# Design review: a helical minibinder for a Planctomycetaceae TPR protein

The binder covers a largely helical surface of a TPR repeat-containing protein from Planctomycetaceae, where aromatic and aliphatic side chains lie among charged ones, near a glycine-rich loop. All structures and outcomes here come from computation, and none has been measured.

Target sequence, possibly a single domain: MSDLNALYDEANQLKEQGNLEGAVEKLQQILAEDENYVLAHTALAVHLQRLGHNEQALAHAKKVVELEPNDPFSHAQLSVISQRCGRITEAEDALAHSQKMGGGGCGN

Starting binder: MIPMTKQEIKLLKTYTKITIKNLKELKKSTSEKKRMELITKIEILIEFIIDVLMAFIKRNEKANQ

Here is the predicted structure of the unmutated complex.
């Protein structure tokens, strides 16, 4: 219970072994303890999309944006997941937003 | 030869800049949790970049036959 980072490392090891289903289970275990653990949502968006669970993947990618709205990575990931799910307008909007944060770098 | 689209170039530029930003932050970070977050984000971004490049390469292999 007290070391969610250790659970995340276990999930990553399962993913590296090719066991995406096991990785998903471990990541969901993390979210049962802390529903705002950003890295778990980040990994679930990728793994669930690869497993073909597109709506679940989108939900996790959107949660990452909600939790870290000012991180250009969050928007870049949402763009890729949206594109893979056939939501092209949403993908283009997310890419534009990540561009202003990461590509432009214009703090002022 | 089929050139990259403007959208593909835009994706590559954006993902690469974010990757470099995260690498610079990783070099400065001493927090184990922050380093784990940055490494994960970098790996995911590199996979996205590779996917764009592979799509471009694959369609050009077909177009050159």
């Amino acid at each position: 219970m007290s070391d969610l980072n250790a659970l995340y490392d276990e999930a990553n090891q399962l993913k590296e072994q090719g066991n995406l289903e096991g990785a998903v289970e471990k990541l969901q275990q993390i979210l049962a303890e802390d529903e705002n653990y950003v890295l778990a949502h980040t990994a679930l968006a990728v793994h669930l999309q690869r497993l073909g669970h597109n709506e679940q993947a989108l939900a996790h990618a959107k949660k990452v944006v909600e939790l870290e709205p000012n991180d250009p990575f969050s928007h870049a990931q949402l763009s890729v997941i949206s594109q893979r799910c056939g939501r092209i307008t949403e993908a283009e909007d997310a890419l534009a937003h990540s561009q202003k944060m990461g590509g432009g770098g214009c703090g002022n | 030869m089929i050139p990259m689209t403007k959208q593909e170039i835009k994706l590559l530029k954006t993902y690469t800049k974010i990757t470099i930003k995260n690498l610079k932050e990783l070099k400065k970070s001493t927090s184990e949790k922050k380093r784990m977050e940055l490494i994960t984000k970098i790996e995911i971004l590199i996979e996205f970049i590779i996917d764009v490049l592979m799509a471009f390469i694959k369609r050009n292999e077909k177009a050159n036959q």

Binder helix 1 runs past target Pro72, Val80, Leu95 and Gln99, while helix 2 reaches from target Tyr8 across Phe73 to Arg84. Each step mutates the baseline, the best design so far. Mutated residues always belong to the binder, and their contact partners to the target.

## Helix 2 and the surroundings of target Phe73

Step 1 makes K41L and I44V. Lys41 forms salt bridges with target Glu68 and Asp71 and rests on Phe73, while Ile44 contacts Val46 and Phe73. The variant is predicted to associate far less readily than the baseline. No reliable bound structure emerges, so lost charge pairing and reduced packing are only plausible causes.

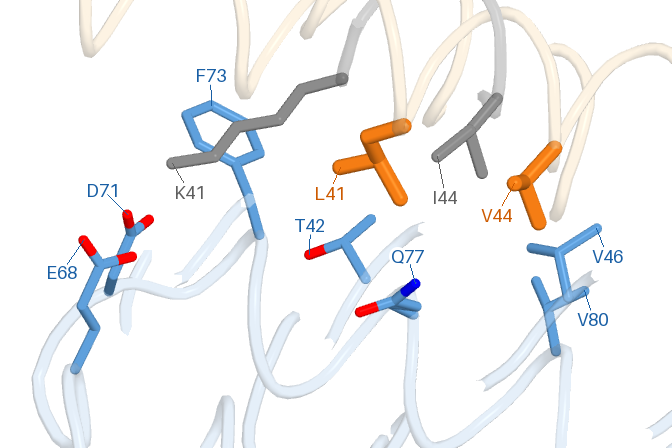
K41L and I44V near target Val46, Glu68, Asp71 and Phe73, with old side chains gray, new ones orange and target residues blue. Dashes in these pictures mark polar contacts in a single prediction; the text follows the consensus of the predictions, so the two can differ.

Step 2 combines K33T and D51H on helix 2. Lys33 grazes target Asn5, and Asp51 forms a salt bridge with Arg84. With both in place, the modelled binder appears to match the baseline, which stays. Thr33 hydrogen-bonds to Asn5, His51 hardly reaches Arg84, and binder Lys10 leaves target Leu95. Gains and losses may cancel.

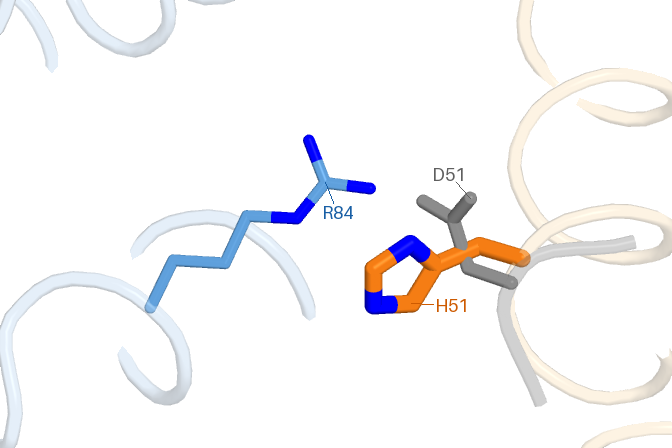
D51H beside target Arg84.

Step 3 pairs K10R, where helix 1 lies against target Leu95 and Gln99, with K41Q, at the lysine bridging Glu68 and Asp71. Should these be made, recognition is expected to continue unaltered, and neither is kept. Arg10 hydrogen-bonds to Gln99. Gln41 retains Phe73 and hydrogen-bonds to Asp71, perhaps partly replacing the salt bridges.

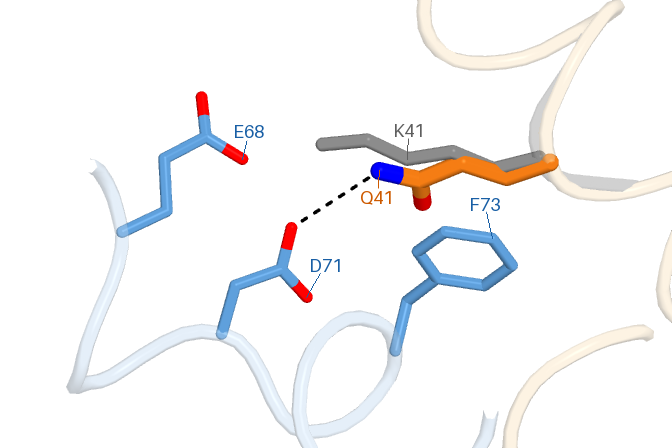
K41Q with target Glu68, Asp71 and Phe73.

Step 4 introduces I44T and L45W. Both original residues lean on target Phe73, and Ile44 also meets Val46. Predicted association is far weaker than the baseline's. The binder cannot be placed with confidence, but a polar threonine, a bulky tryptophan or both may fit this hydrophobic patch poorly.

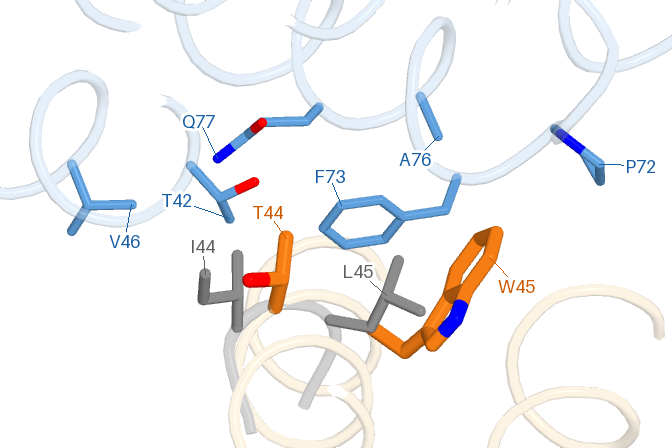
I44T and L45W around target Val46, Pro72 and Phe73.

Step 5 makes T40W and K41F. Thr40 hydrogen-bonds to target Tyr8 and touches Leu39, while Lys41 pairs with Glu68 and Asp71. With these aromatics, the binder is computed to underperform the baseline severely. There is no trustworthy complex to inspect, though the rings could crowd the interface as well as remove polar bonds.

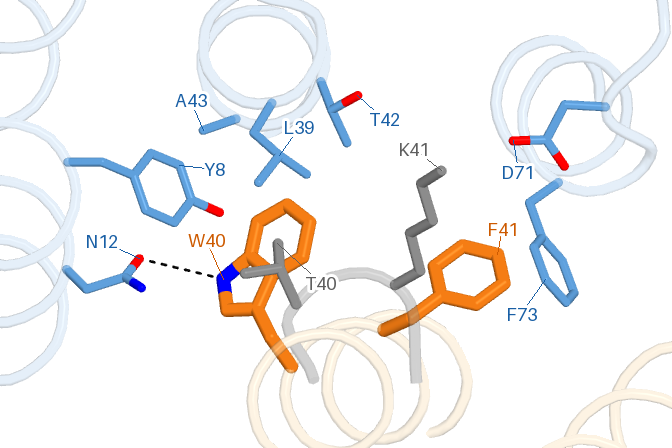
T40W and K41F near target Tyr8, Leu39, Asp71 and Phe73.

Step 6 tests I18V and D51Q. Ile18, on helix 1, sits against target Pro72 and Phe73, and Asp51 pairs with Arg84. Recognition is predicted to deteriorate, so the starting design remains the baseline. Val18 keeps both partners and Gln51 hydrogen-bonds to Arg84, but binder Lys10 and Lys17 lose packing. A looser helix 1 or the missing salt bridge could be responsible.

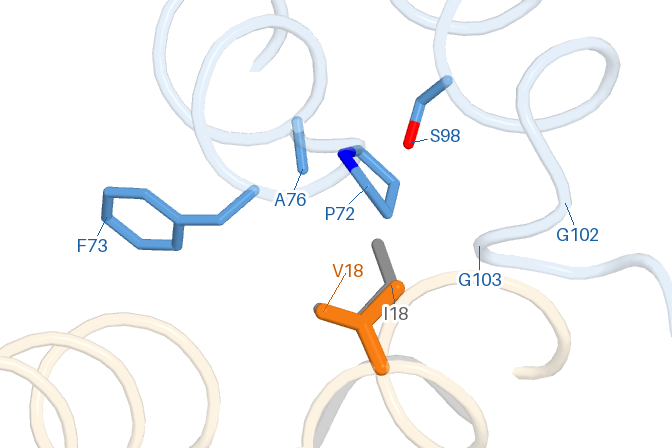
I18V beside target Pro72, Phe73 and Gly103.

## The edge around target Leu39

Step 7 brings M1Q and E37S. Met1 lies in a loop without lasting target contact, while Glu37, on helix 2, touches target Leu39 close to Glu68. This variant is predicted to associate more readily and becomes the baseline. Gln1 stays free, Ser37 only brushes Leu39, and binder Lys17 gains a hydrogen bond to the target Gly104 backbone. Relief of repulsion between the glutamates is the likeliest reason, although neither mutation is tested alone.

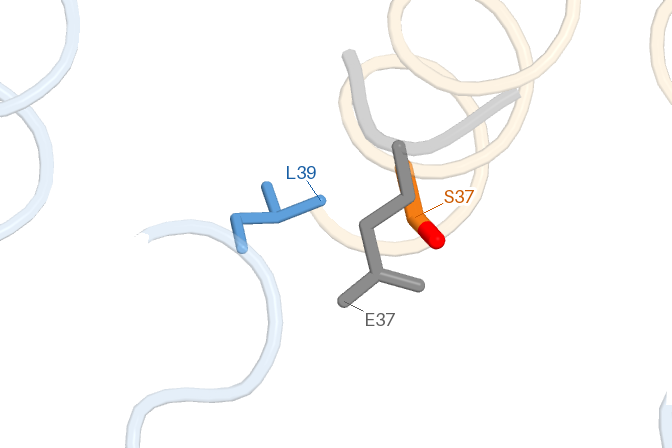
E37S next to target Leu39.

Step 8 makes K13R and M36L. Lys13, on helix 1, has no persistent partner, and Met36, on helix 2, contacts target Asn5 and Leu39. So modified, the binder appears to equal the baseline in prediction and is set aside. Arg13 remains unengaged, while Leu36 meets Tyr8 and Leu39, apparently an even exchange of packing.

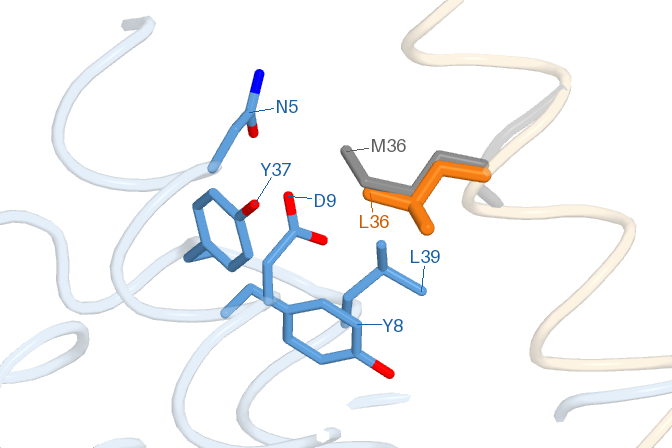
M36L among target Asn5, Tyr8 and Leu39.

## The patch around target Val80

Step 9 joins I18V, over target Pro72, Phe73 and Gly103, to F48M, where helix 2 covers Gln77 and Val80. If both are made, computed recognition deteriorates sharply. Val18 keeps Pro72 and Phe73, Met48 keeps only Val80, and binder Thr40 loses its hydrogen bond to target Tyr8. Both variants carrying Val18 fare poorly, but losing the Phe48 ring may also matter here.

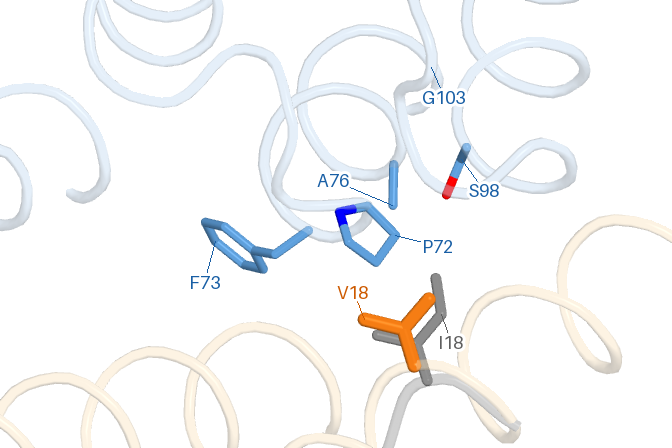
I18V with target Pro72, Phe73 and Ala76.

Step 10 combines Y15W and L45E. Tyr15, on helix 1, rests on target Val80, and Leu45 on Phe73. The variant is expected to associate far less readily than the baseline. Trp15 spreads over Phe73, Ala76, Gln77 and Val80, while Glu45 stays against Phe73. The cost of stripping water from a carboxylate there may outweigh the broader packing.

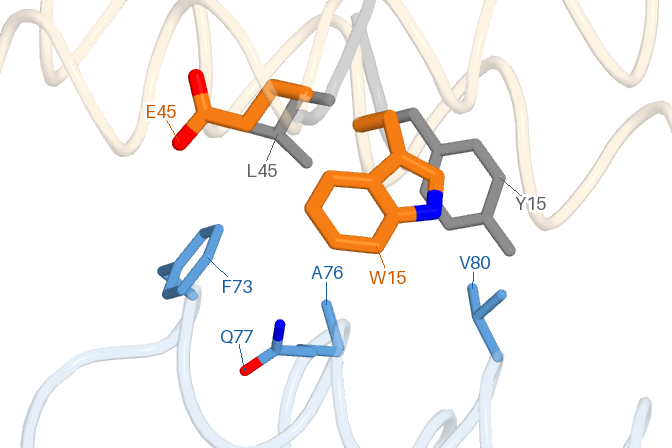
Y15W and L45E near target Phe73, Ala76, Gln77 and Val80.

## Target Leu95 and the length of helix 2

Step 11 makes K10R and T14V on helix 1. Lys10 now only skims target Leu95 and Gln99, while Thr14 contacts both and hydrogen-bonds to Gln99. With this pair, the binder is predicted to outbind the baseline and replaces it. Arg10 forms a salt bridge with Glu92, lies on Leu95 and hydrogen-bonds to Gln99, and Val14 preserves the packing. Arginine may take over the polar role while valine suits Leu95, but their contributions are not separated.

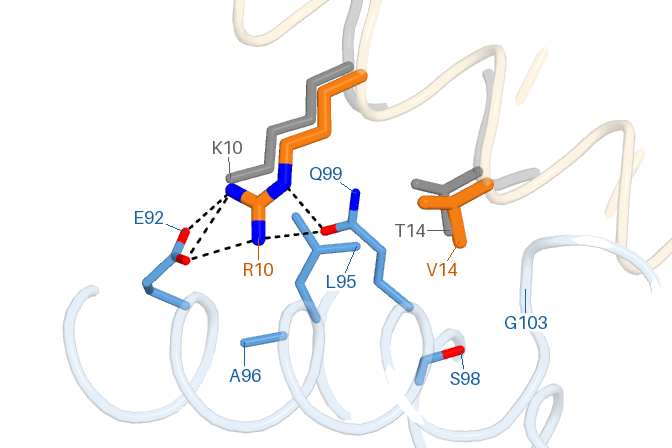
K10R and T14V facing target Glu92, Leu95 and Gln99.

Step 12 introduces E43P and L45Y in helix 2. Glu43 scarcely reaches target Lys15, and Leu45 contacts Phe73. Should both be made, recognition is predicted to fall steeply. Pro43 has no stable partner, and Tyr45 contacts Phe73 and Ala76 and hydrogen-bonds to the Phe73 backbone. Binder Arg10 loses its polar bonds. Proline, lacking a backbone amide hydrogen, may distort the helix, and tyrosine may be too large.

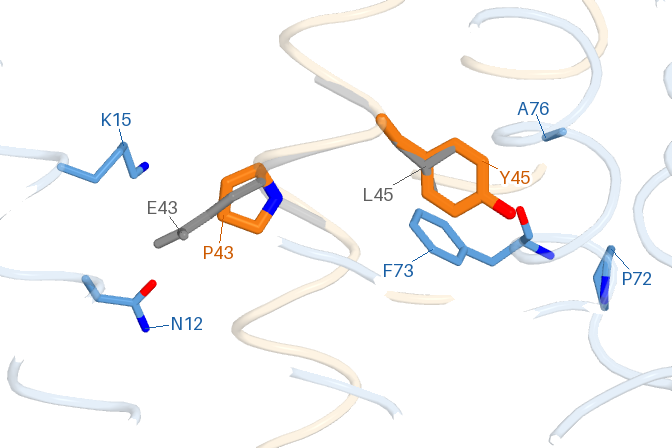
E43P and L45Y near target Lys15, Phe73 and Ala76.

Step 13 tests F48L and D51P, replacing the ring on target Gln77 and Val80 and the salt bridge to Arg84. Modelled association is far poorer than the baseline's. Leu48 reaches only Val80, and Pro51 makes no lasting contact. Helix disruption probably compounds these losses.

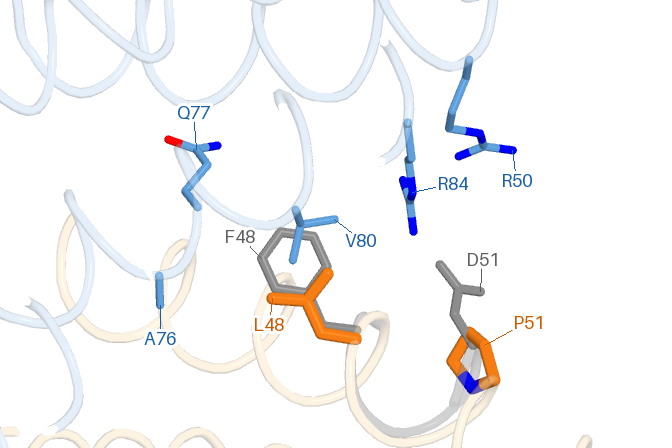
F48L and D51P beside target Gln77, Val80 and Arg84.

## Helix 1 and the target's glycine-rich loop

Step 14 makes K17A and M36L. Lys17 lies along target Gly103 and Gly104, and Met36 now touches Asn5 and Tyr8. Carrying both, the binder is predicted to match the baseline, which is retained. Ala17 keeps Gly103 and Leu36 adds Leu39, suggesting that these peripheral positions are tolerant.

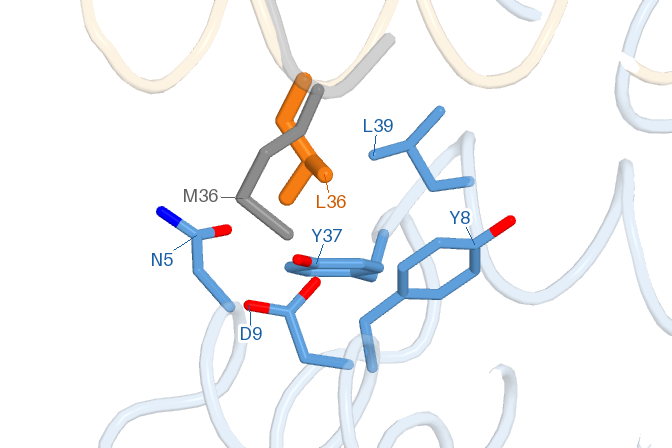
M36L with target Asn5, Tyr8 and Leu39.

Step 15 pairs L11Y with V14L. Both original residues contact target Leu95, and Val14 also meets Gln99. With these changes, recognition is expected to decline from the baseline. Tyr11 keeps Leu95 and hydrogen-bonds to Gln83, while Leu14 trades Leu95 for Ser98. Despite the new bond, larger side chains may seat helix 1 less well.

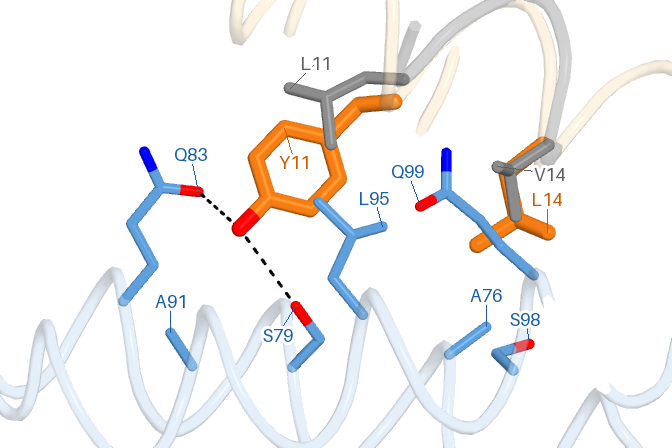
L11Y and V14L around target Gln83, Leu95, Ser98 and Gln99.

Step 16 combines K17S, at target Gly103 and Gly104, with K21R, at a lysine just reaching Pro72. The variant is predicted to associate as readily as the baseline and is not adopted. Ser17 lets go of the loop while Arg21 settles on Pro72, so the effects may be small or offsetting.

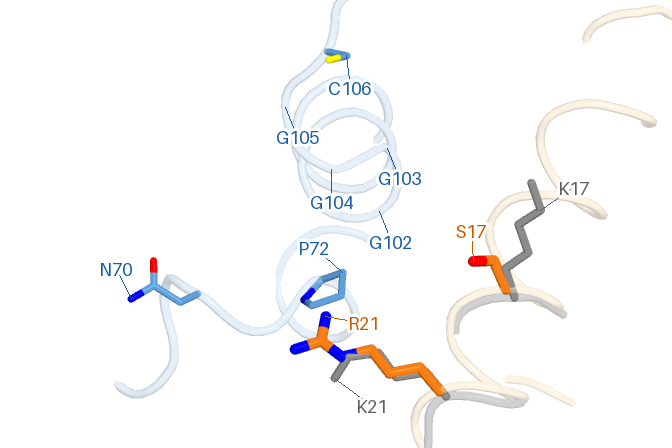
K17S and K21R near target Pro72, Gly103 and Gly104.

## The whole interface

The best design, from step 11, carries M1Q, K10R, T14V and E37S. It is predicted to bind far better than the start, with a confidently modelled interface.

Its sequence: QIPMTKQEIRLLKVYTKITIKNLKELKKSTSEKKRMSLITKIEILIEFIIDVLMAFIKRNEKANQ

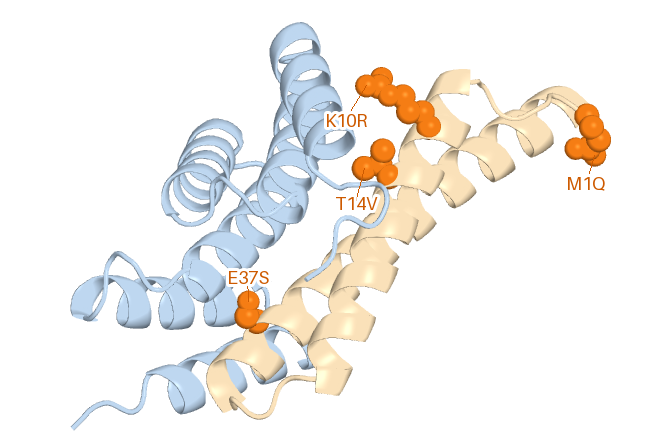
The final complex, with the target pale blue, the binder pale orange and side chains differing from the start as orange spheres.

The predictions favor a hydrophobic center, with binder Ile18, Ile44 and Leu45 around target Phe73, aromatic Tyr15 and Phe48 on target Val80, and modestly sized Leu11 and Val14 on target Leu95. Around it they favor complementary polar groups: binder Arg10 with target Glu92 and Gln99, Thr40 with target Tyr8, Lys41 with target Glu68 and Asp71, and Asp51 with target Arg84. A small neutral residue seems to suit binder position 37, while positions 13, 17, 21, 33 and 36 appear tolerant.

Because mutations come in pairs, these preferences are inferences. The predictions argue against acids at binder positions 37 and 45, nonpolar residues at 41, smaller side chains at 18, 44 and 48, bulky rings at 40 and 45, and proline within helix 2.